The target is 5-formyltetrahydrofolate cyclo-ligase from Acetobacteraceae, possibly only one domain of it, and the binder is an antibody Fv. Both the structures and the verdicts below are computed predictions, not laboratory measurements. Residues are numbered sequentially along each chain; H: and L: mark the binder's heavy and light chains, and residues without a prefix belong to the target.

Target sequence: MAAPQISDLDLLKKDLRLKMAQLRQAASPDDEAALRKFLLKEILARPAHRIAAVWPLAGEVDLRPLCHALSASGRQVLLPETTPKGSPLIFRRWTPAGIMTAGRFGTSHPEGEIDIPDLVLVPFLAFDASGYRLGYGGGYYDRTLAMLDVPAIGFGFAGQQVERVPRGPYDIPIPAIVTERGIIRTDPSKITMKD

Starting design: VH: EVQLVESGGGLVQPGGSLRLSCAASGFTISNFKMHWVRQAPGKGLEWVASINARFDRTSYADSVKGRFTISADTSKNTAYLQMNSLRAEDTAVYYCARIYLSKEELIFAFAYWGQGTLVTVSS VL: DIQMTQSPSSLSASVGDRVTITCRASQSDTDWLAWYQQKPGKAPKLLIYSADTLYSGVPSRFSGSRSGTDFTLTISSLQPEDFATYYCQQYVYKEYTFGQGTKVEIK

Predicted structure:
Amino acid sequence: MAAPQISDLDLLKKDLRLKMAQLRQAASPDDEAALRKFLLKEILARPAHRIAAVWPLAGEVDLRPLCHALSASGRQVLLPETTPKGSPLIFRRWTPAGIMTAGRFGTSHPEGEIDIPDLVLVPFLAFDASGYRLGYGGGYYDRTLAMLDVPAIGFGFAGQQVERVPRGPYDIPIPAIVTERGIIRTDPSKITMKD
Amino acid sequence: EVQLVESGGGLVQPGGSLRLSCAASGFTISNFKMHWVRQAPGKGLEWVASINARFDRTSYADSVKGRFTISADTSKNTAYLQMNSLRAEDTAVYYCARIYLSKEELIFAFAYWGQGTLVTVSS
Amino acid sequence: DIQMTQSPSSLSASVGDRVTITCRASQSDTDWLAWYQQKPGKAPKLLIYSADTLYSGVPSRFSGSRSGTDFTLTISSLQPEDFATYYCQQYVYKEYTFGQGTKVEIK
Repeated sequence: MAAPQISDLDLLKKDLRLKMAQLRQAASPDDEAALRKFLLKEILARPAHRIAAVWPLAGEVDLRPLCHALSASGRQVLLPETTPKGSPLIFRRWTPAGIMTAGRFGTSHPEGEIDIPDLVLVPFLAFDASGYRLGYGGGYYDRTLAMLDVPAIGFGFAGQQVERVPRGPYDIPIPAIVTERGIIRTDPSKITMKD
Repeated sequence: EVQLVESGGGLVQPGGSLRLSCAASGFTISNFKMHWVRQAPGKGLEWVASINARFDRTSYADSVKGRFTISADTSKNTAYLQMNSLRAEDTAVYYCARIYLSKEELIFAFAYWGQGTLVTVSS
Repeated sequence: DIQMTQSPSSLSASVGDRVTITCRASQSDTDWLAWYQQKPGKAPKLLIYSADTLYSGVPSRFSGSRSGTDFTLTISSLQPEDFATYYCQQYVYKEYTFGQGTKVEIK
């Protein structure tokens, strides 16, 4: 049985994921707190009411304090439930007192009602100044953003910035990325260097 | 109860214009993407356009880009399809459609359809 | 561009027959596909979503499956109310693509 063919784009993405995994640094508590502070400020400046946040896996940025702050501010926090491969994510309402249930691929999700976000926080392994991001390989957020057509904010640490993220026609750039150093407003229409 | 009601169909000359309406009830259109799907007589279904009314984000099939404009008026809970430069091949029943959402389930498929409105493009 | 090739374009069958309709996707990197039933003069009705999941209220004689880029709708025992046209539909990156349809007629 012949192995499936892997496109050049997929190989570039795989190579970058491996590099970023090897270069991963544990963020200091101060850096995580700064990231959450800038995220909260940006979210509250928007008219969004249903915020799709992220529940951290081991080694990921911990947005749980942000989820509590958003809930206290009167926003509805939603958290993703991982769907079968090839599908968009669905989102469930989260509350501080709510119960978390184990899901696919070691993830967790709340037991709350399903709802549709009007703002999505997007995690990544790497990003560039044009707003492209390298995700964890499942394609979930690109499918979800395409399906919902709602605003998104990418979030991570400044050290995750690379010169250029490999991208294809279905990768969706994000117009705003928040790091521990503040907000980066991206312009995907600018092309300054080509492969 | 979710209901979608199309209106505005009729007979129009080639090169003419027509505006279709999709009046929604039982939900607020700013919370869902609205879709237009058409069906030529005796033919299959063809997706035409979609809008997220809250963020004014639109997408179009290649067959209608530059000629059709989807829009919404959230105060009237109504989506619109402005059709310009009409051609004979635009003759079809035009449906509006929406995905399914309940407290327990979200289905990314068209569970709700209107009854359709007929557009005839003929000399 | 995504193209859906649906076969057959029509078939004749008797009540009680097992009926199989196939859609072939031009691209294999998504598992999402829906099936619809449409009767003359009526809007389509959703039957199956995510390739193999029955929509609420759809009789269990309907089932969906996938093998590679081939998606199949099966009616295990055709009933009189099942004479209709069936469409598959796929969604990839803001594009919705329908198959051309399969008309199921009474023999």

In the starting model, the heavy chain does most of the work. H:Phe32, H:Leu101 and H:Leu106 cover a greasy patch built around Ile114 and Ile116, with Ile90 beside it, and H:Phe108 packs against Pro88, Met147 and Leu148. Charged pairs surround this core: H:Lys33 with Asp149, H:Arg54 with Asp118, and H:Lys103 with Glu113. H:Asn52 hydrogen-bonds to the backbone of Leu148 and Asp149, while H:Phe55 lies over Asp118, Val150 and Pro151. The light chain covers the other side, with L:Tyr91 on Ala146 and Met147, L:Val92 and L:Tyr93 on Tyr170, and L:Lys94 paired with Asp149.

## Candidate 1: H:Arg57Gln, L:Asp31Asn, L:Tyr91His

Three mutations arrive together. H:Arg57 packs on Asp149 and Pro151 and hydrogen-bonds to the backbone of Val150. L:Asp31 only grazes Lys85 and Gly86. L:Tyr91 packs on Ala146 and Met147 and hydrogen-bonds to their backbone.

The calculation strongly disfavors the combination, so the working design is unchanged. The model finds no reliable placement for this variant, which leaves no new contacts to read. Losing the tyrosine's broad ring may contribute, but the three mutations cannot be separated here.

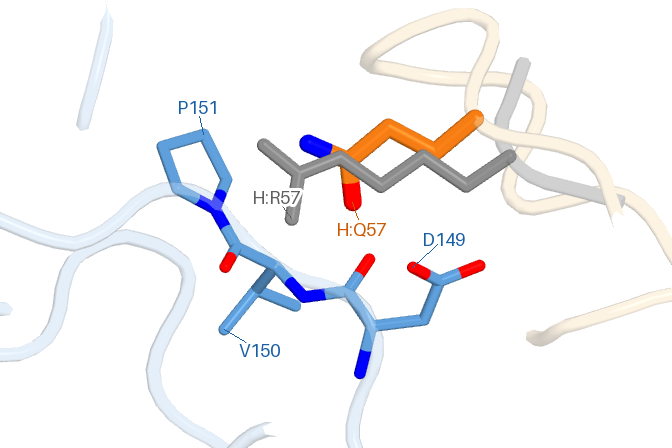
Close-up of H:Arg57Gln near Asp149, Val150 and Pro151, with the old side chain in gray, the new one in orange and the target's residues in blue. Only one of the repeated predictions is pictured each time, with dashes for its possible hydrogen bonds; the discussion ignores those that don't recur across predictions.

## Candidate 2: H:Lys33His, H:Phe55Glu

H:Lys33 forms a salt bridge with Asp149, hydrogen-bonds to the backbone of Met147 and packs on Leu148. H:Phe55 packs on Asp118, Val150 and Pro151.

This pair is predicted to be severely damaging, and the starting design remains the working design. Again the model settles on no dependable pose. A plausible reason is charge: glutamate at 55 would bring a negative group to a surface that already carries Asp118, while histidine is a weaker positive partner than lysine for Asp149.

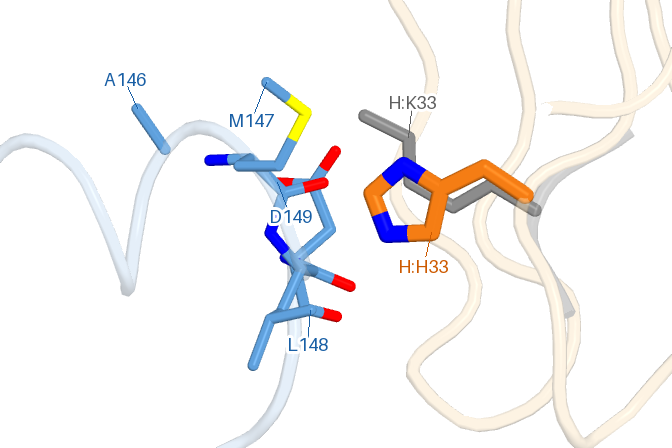
Close-up of H:Lys33His, laid onto the earlier design's pose, with Ala146, Met147, Leu148 and Asp149.

## Candidate 3: H:Arg57Gln, L:Asp31Asn, L:Trp32Glu

The first two mutations return, now with L:Trp32Glu in place of the change at L:Tyr91. H:Arg57 and L:Asp31 have the contacts described earlier, and L:Trp32 has no steady contact with the target.

The modelled interaction gets much stronger, and all three mutations enter the working design. H:Gln57 keeps its packing on Asp149 but loses the rest. L:Asn31 now pairs with Gly86 backbone to backbone and hydrogen-bonds to Ser87. L:Glu32 also hydrogen-bonds to Ser87 and packs on Ser87 and Pro88. The likely gain is this new polar footing for the light chain, though no single mutation can claim it.

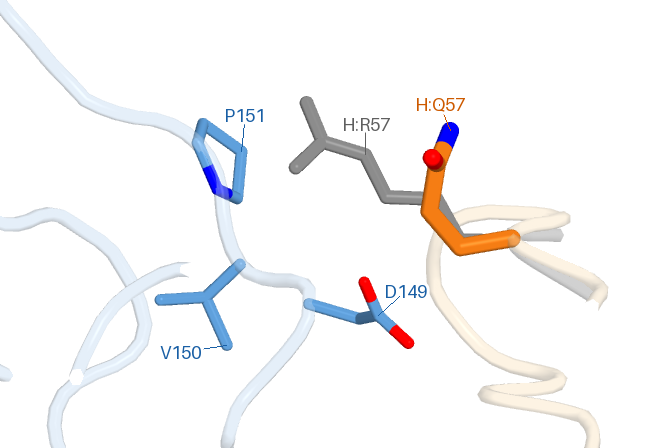
Close-up of H:Arg57Gln with Asp149, Val150 and Pro151.

## Candidate 4: H:Lys33Asp, L:Tyr93Thr

H:Lys33 still holds Asp149 and the backbone of Met147. L:Tyr93 packs on Tyr170 and Ile172.

The calculation comes out heavily against this candidate, and the working design stands. No trustworthy pose emerges. Aspartate at 33 would put a negative charge where a positive one faces Asp149, so repulsion is a reasonable suspect; the smaller, non-aromatic threonine may add to the loss.

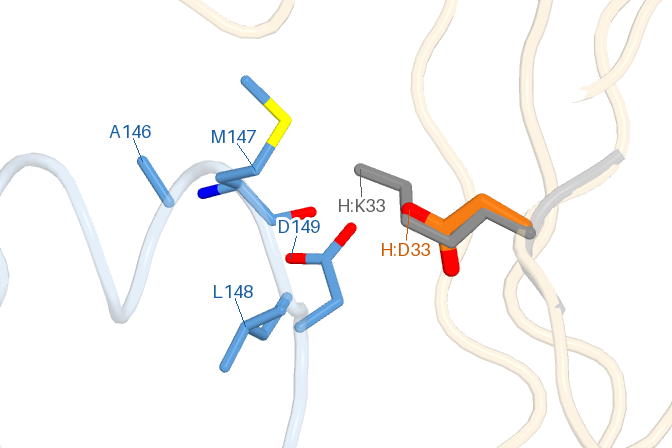
Close-up of H:Lys33Asp, laid onto the earlier design's pose, with Ala146, Met147, Leu148 and Asp149.

## Candidate 5: H:Ser102His, H:Leu106Ala

Both mutations fall in CDR-H3. H:Ser102 just brushes Ile114, whereas H:Leu106 packs on Ile90, Ile114 and Ile116.

Predicted to be very damaging, the pair is dropped. The variant has no confident placement, so its contacts are unknown. Alanine offers far less greasy surface than leucine to three isoleucines, which probably matters, but the histidine's share cannot be isolated.

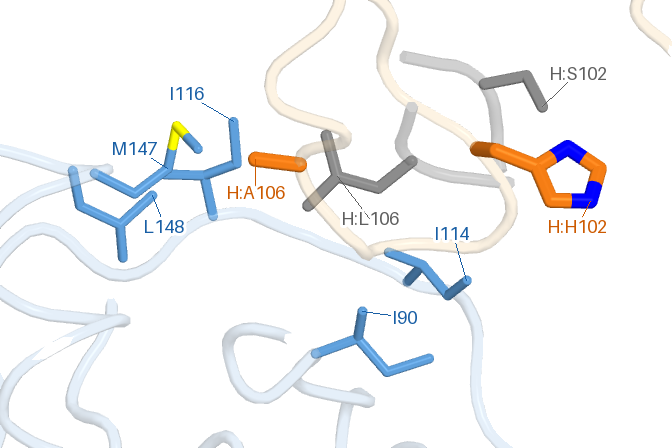
Close-up of H:Leu106Ala and H:Ser102His, laid onto the earlier design's pose, with Ile90, Ile114, Ile116, Met147 and Leu148.

## Candidate 6: L:Tyr93Phe, L:Lys94Ser

These are neighbors in CDR-L3. L:Tyr93 packs on Tyr170 and Ile172; L:Lys94 packs on Ala146 and forms a salt bridge with Asp149.

The modelled interaction gets weaker, and neither mutation is kept. L:Phe93 stays on Tyr170 but trades Ile172 for Asp142 and Arg143. L:Ser94 hydrogen-bonds to the backbone of Ala146, and H:Asp56 gains packing on Lys194. The lost salt bridge to Asp149 is the likeliest cost, since serine carries no charge.

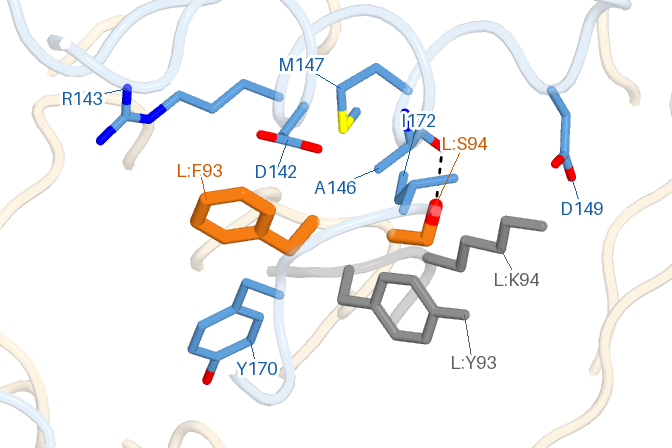
Close-up of L:Tyr93Phe and L:Lys94Ser with Asp142, Arg143, Ala146, Met147, Asp149, Tyr170 and Ile172.

## Candidate 7: H:Glu104Thr

This single mutation removes a negative charge from CDR-H3. H:Glu104 makes only marginal contact with Ile114.

It is favored by the calculation and joins the working design. H:Thr104 touches Ile114 just as lightly. Elsewhere, L:Thr30 gains a hydrogen bond to the backbone of Gly86, L:Tyr93 packs on Arg143 and L:Tyr96 on Met147, while L:Asn31 lets go of Ser87 and L:Tyr91 loses its hydrogen bond to the backbone of Ala146. The contacts at 104 itself do not explain the improvement.

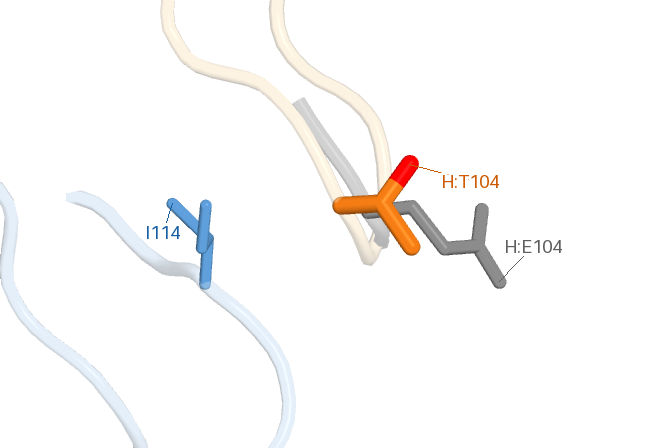
Close-up of H:Glu104Thr with Ile114.

## Candidate 8: L:Asn31Asp

This mutation restores the starting residue at position 31 alone. In the current model, L:Asn31 keeps its backbone pairing with Gly86.

The change is predicted to be tolerated, with the result essentially level, so the working design keeps asparagine. L:Asp31 has no steady contact with the target. Losing the Gly86 pairing therefore carries little predicted cost, and asparagine at 31 is not essential in this context.

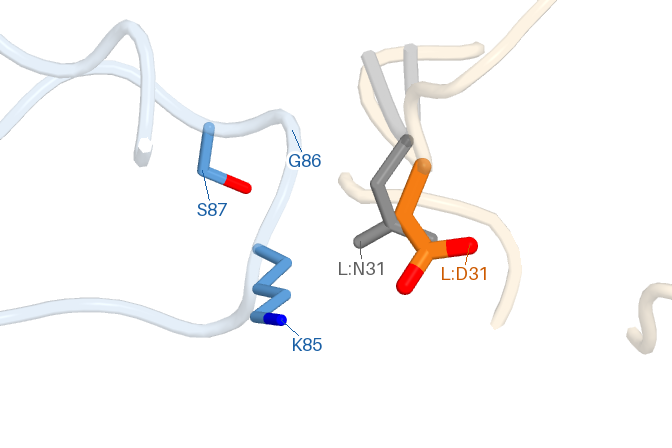
Close-up of L:Asn31Asp with Lys85, Gly86 and Ser87.

## Candidate 9: L:Lys94His, L:Tyr96Asp

L:Lys94 packs on Ala146 and pairs with Asp149. L:Tyr96 packs on Met147.

The calculation disfavors the pair, and both original residues stay. Neither L:His94 nor L:Asp96 keeps a steady contact, and H:Arg54 also loses its packing on Asp118. The result fits a need for a firm positive charge opposite Asp149, although replacing an aromatic ring beside Met147 with an acid may hurt as well.

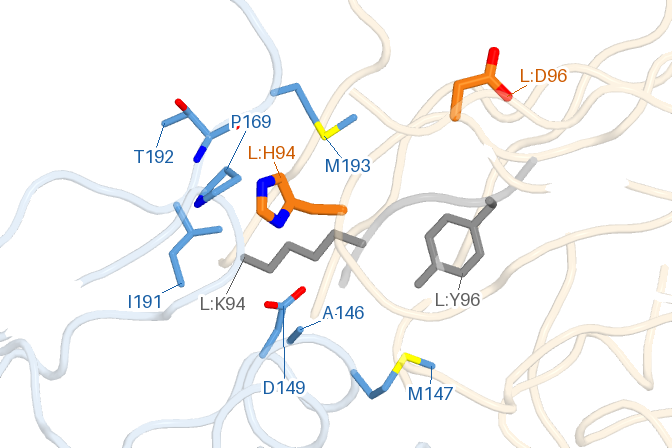
Close-up of L:Lys94His and L:Tyr96Asp with Ala146, Met147, Asp149, Pro169, Ile191, Thr192 and Met193.

## Candidate 10: H:Phe108Leu

H:Phe108 packs on Pro88, Met147 and Leu148, and here it changes alone.

The modelled interaction becomes much weaker, so phenylalanine remains. H:Leu108 still reaches Pro88 and Met147 but misses Leu148. L:Ile2 picks up Tyr170 and L:Tyr91 packs on Met147, while L:Tyr96 leaves Met147. Leucine is greasy too, so the penalty probably reflects the lost size and aromatic surface.

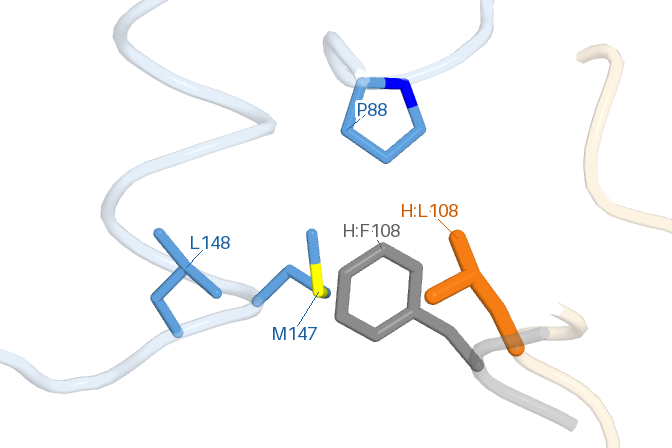
Close-up of H:Phe108Leu with Pro88, Met147 and Leu148.

## Candidate 11: H:Lys103Val

H:Lys103 packs on Glu113, forms a salt bridge with it, and pairs backbone to backbone with Ile114.

Valine here is predicted to be damaging, and the working design keeps its lysine. H:Val103 preserves both the packing and the backbone pairing, but the salt bridge is gone; H:Arg54 also loses its packing on Asp118. The missing positive charge opposite Glu113 is the natural explanation.

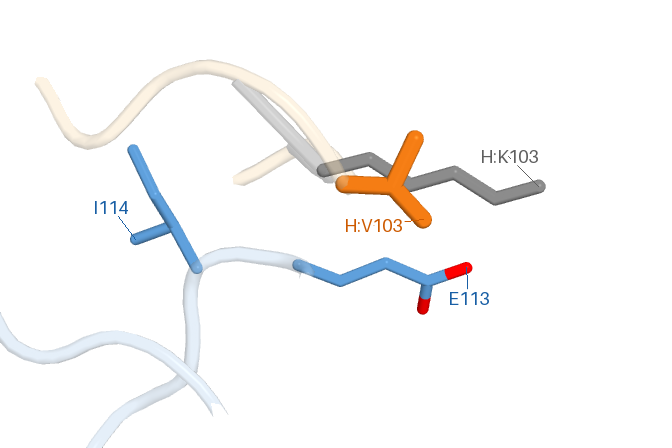
Close-up of H:Lys103Val with Glu113 and Ile114.

## Candidate 12: H:Leu101Asn, H:Leu106Tyr

Two CDR-H3 leucines change together. H:Leu101 packs on Ile114 and Ile116, and H:Leu106 on Ile116.

The calculation strongly disfavors this candidate, and both leucines are retained. The prediction offers no dependable pose. Polar asparagine suits an isoleucine patch poorly, and tyrosine may be too bulky or too polar at 106, but the two effects remain tangled.

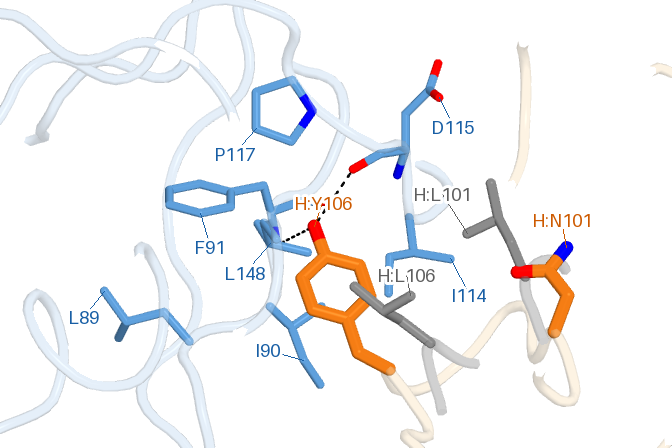
Close-up of H:Leu106Tyr and H:Leu101Asn with Leu89, Ile90, Phe91, Ile114, Asp115, Pro117 and Leu148.

## Candidate 13: H:Phe108Ile

Position 108 changes alone once more, from the phenylalanine that packs on Pro88, Met147 and Leu148.

The outcome is predicted to be severely damaging, and the working design is untouched. The whole pose shifts: H:Ile108 now packs on Ala69 and Ala72, and contacts from H:Arg54 to Asp118, H:Leu101 to Ile116 and L:Thr30 to Gly86 are lost. Isoleucine, smaller and not aromatic, seems unable to replace the phenylalanine in the original site.

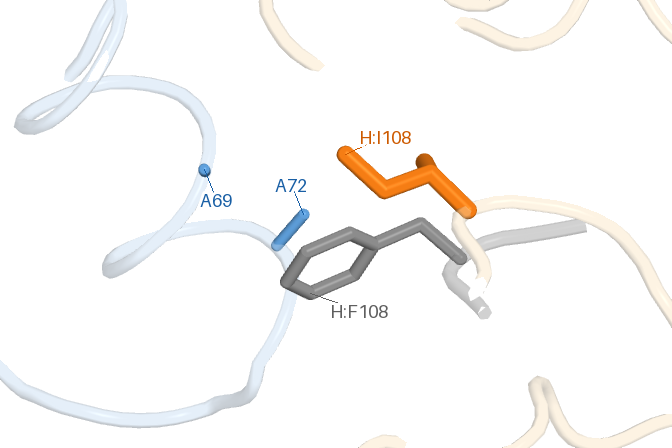
Close-up of H:Phe108Ile, with the old binder laid onto the new pose, near Ala69 and Ala72.

## Candidate 14: L:Tyr91Asn, L:Glu95Tyr

Both mutations are in CDR-L3. By this stage L:Tyr91 merely skims Met147, and L:Glu95 does the same to Tyr170.

The modelled interaction gets stronger, and both mutations are carried forward. L:Asn91 packs on Met147, while L:Tyr95 has no steady contact. L:Asn31 regains its hydrogen bond to Ser87, L:Val92 packs on Tyr170 and L:Tyr93 on Ile172; in exchange, contacts from L:Thr30 to Gly86, L:Tyr93 to Arg143 and L:Tyr96 to Met147 disappear. The smaller asparagine may let the loop settle better, but the two mutations are not separated.

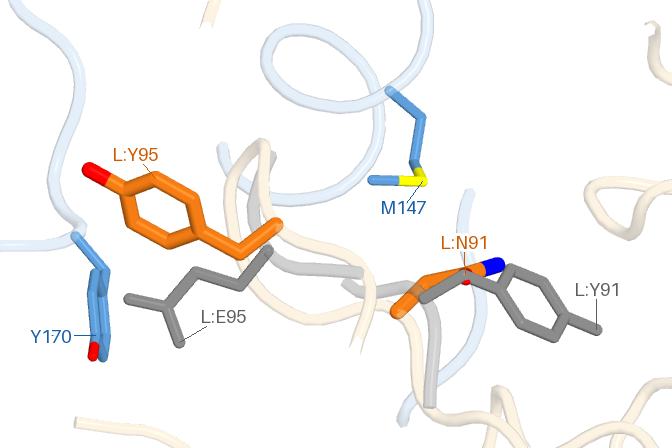
Close-up of L:Tyr91Asn and L:Glu95Tyr with Met147 and Tyr170.

## Candidate 15: H:Asn52Tyr, L:Thr30Trp, L:Val92Arg

H:Asn52 hydrogen-bonds to the backbone of Leu148 and Asp149. L:Thr30 barely meets Gly86, and L:Val92 packs on Tyr170.

The set is strongly disfavored, and none of it is adopted. H:Tyr52 packs on Val150 without the old hydrogen bonds. L:Trp30 packs on Arg143 and Met147, and L:Arg92 stays on Tyr170. H:Lys33 loses its contacts with Met147 and Leu148, and H:Leu106 loses Ile90. Bulky tyrosine in place of small, polar asparagine is a likely contributor, not a proven one.

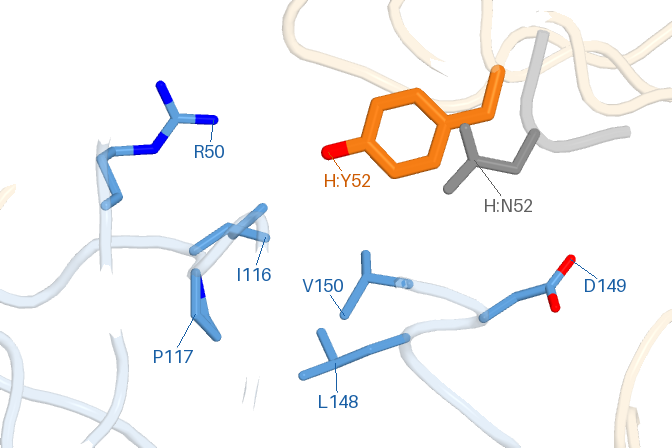
Close-up of H:Asn52Tyr with Arg50, Ile116, Pro117, Leu148, Asp149 and Val150.

## The final design

The best design is the one reached with candidate 14. It differs from the start by H:Arg57Gln, H:Glu104Thr, L:Asp31Asn, L:Trp32Glu, L:Tyr91Asn and L:Glu95Tyr. The calculation favors it by a large margin over the start, with a confident predicted interface.

Final design: VH: EVQLVESGGGLVQPGGSLRLSCAASGFTISNFKMHWVRQAPGKGLEWVASINARFDQTSYADSVKGRFTISADTSKNTAYLQMNSLRAEDTAVYYCARIYLSKTELIFAFAYWGQGTLVTVSS VL: DIQMTQSPSSLSASVGDRVTITCRASQSDTNELAWYQQKPGKAPKLLIYSADTLYSGVPSRFSGSRSGTDFTLTISSLQPEDFATYYCQQNVYKYYTFGQGTKVEIK

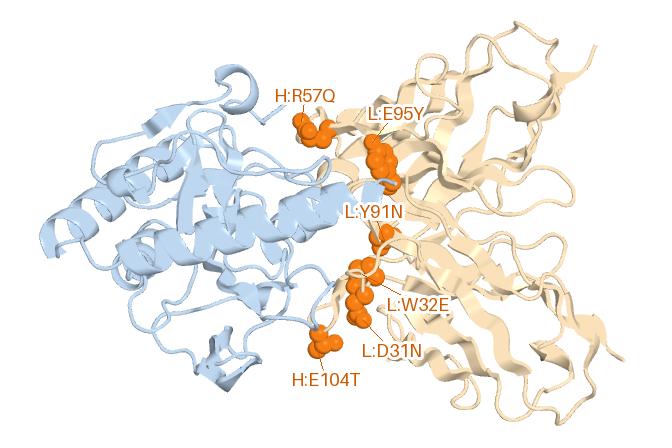
The whole final complex, with the target in pale blue, the binder in pale orange and the side chains that differ from the start as orange spheres.

## What this target wants from a binder

The predictions favor a greasy heavy-chain core ringed by well-placed charges. The clearest lesson is H:108, where phenylalanine outperforms both leucine and isoleucine in single changes: keep a large aromatic against Pro88, Met147 and Leu148. Leucines at H:101 and H:106 suit the isoleucine patch, though their replacements were only tried in pairs.

Positive charge belongs opposite the target's acids. H:Lys103 facing Glu113 is supported by a single change. Lysines at H:33 and L:94, both facing Asp149, are supported by two failed replacements each, always alongside another mutation. Avoid placing acids near Asp118 and Asp149. At H:52, a small polar residue that reaches the backbone of Leu148 and Asp149 looks preferable to tyrosine, with the same caution.

The light chain has more freedom. Polar residues at L:31 and L:32 can engage Gly86 and Ser87, yet asparagine and aspartate at 31 score alike. Asparagine at L:91 and tyrosine at L:95 are favored together, and threonine at H:104 is favored alone, for reasons the contacts leave open.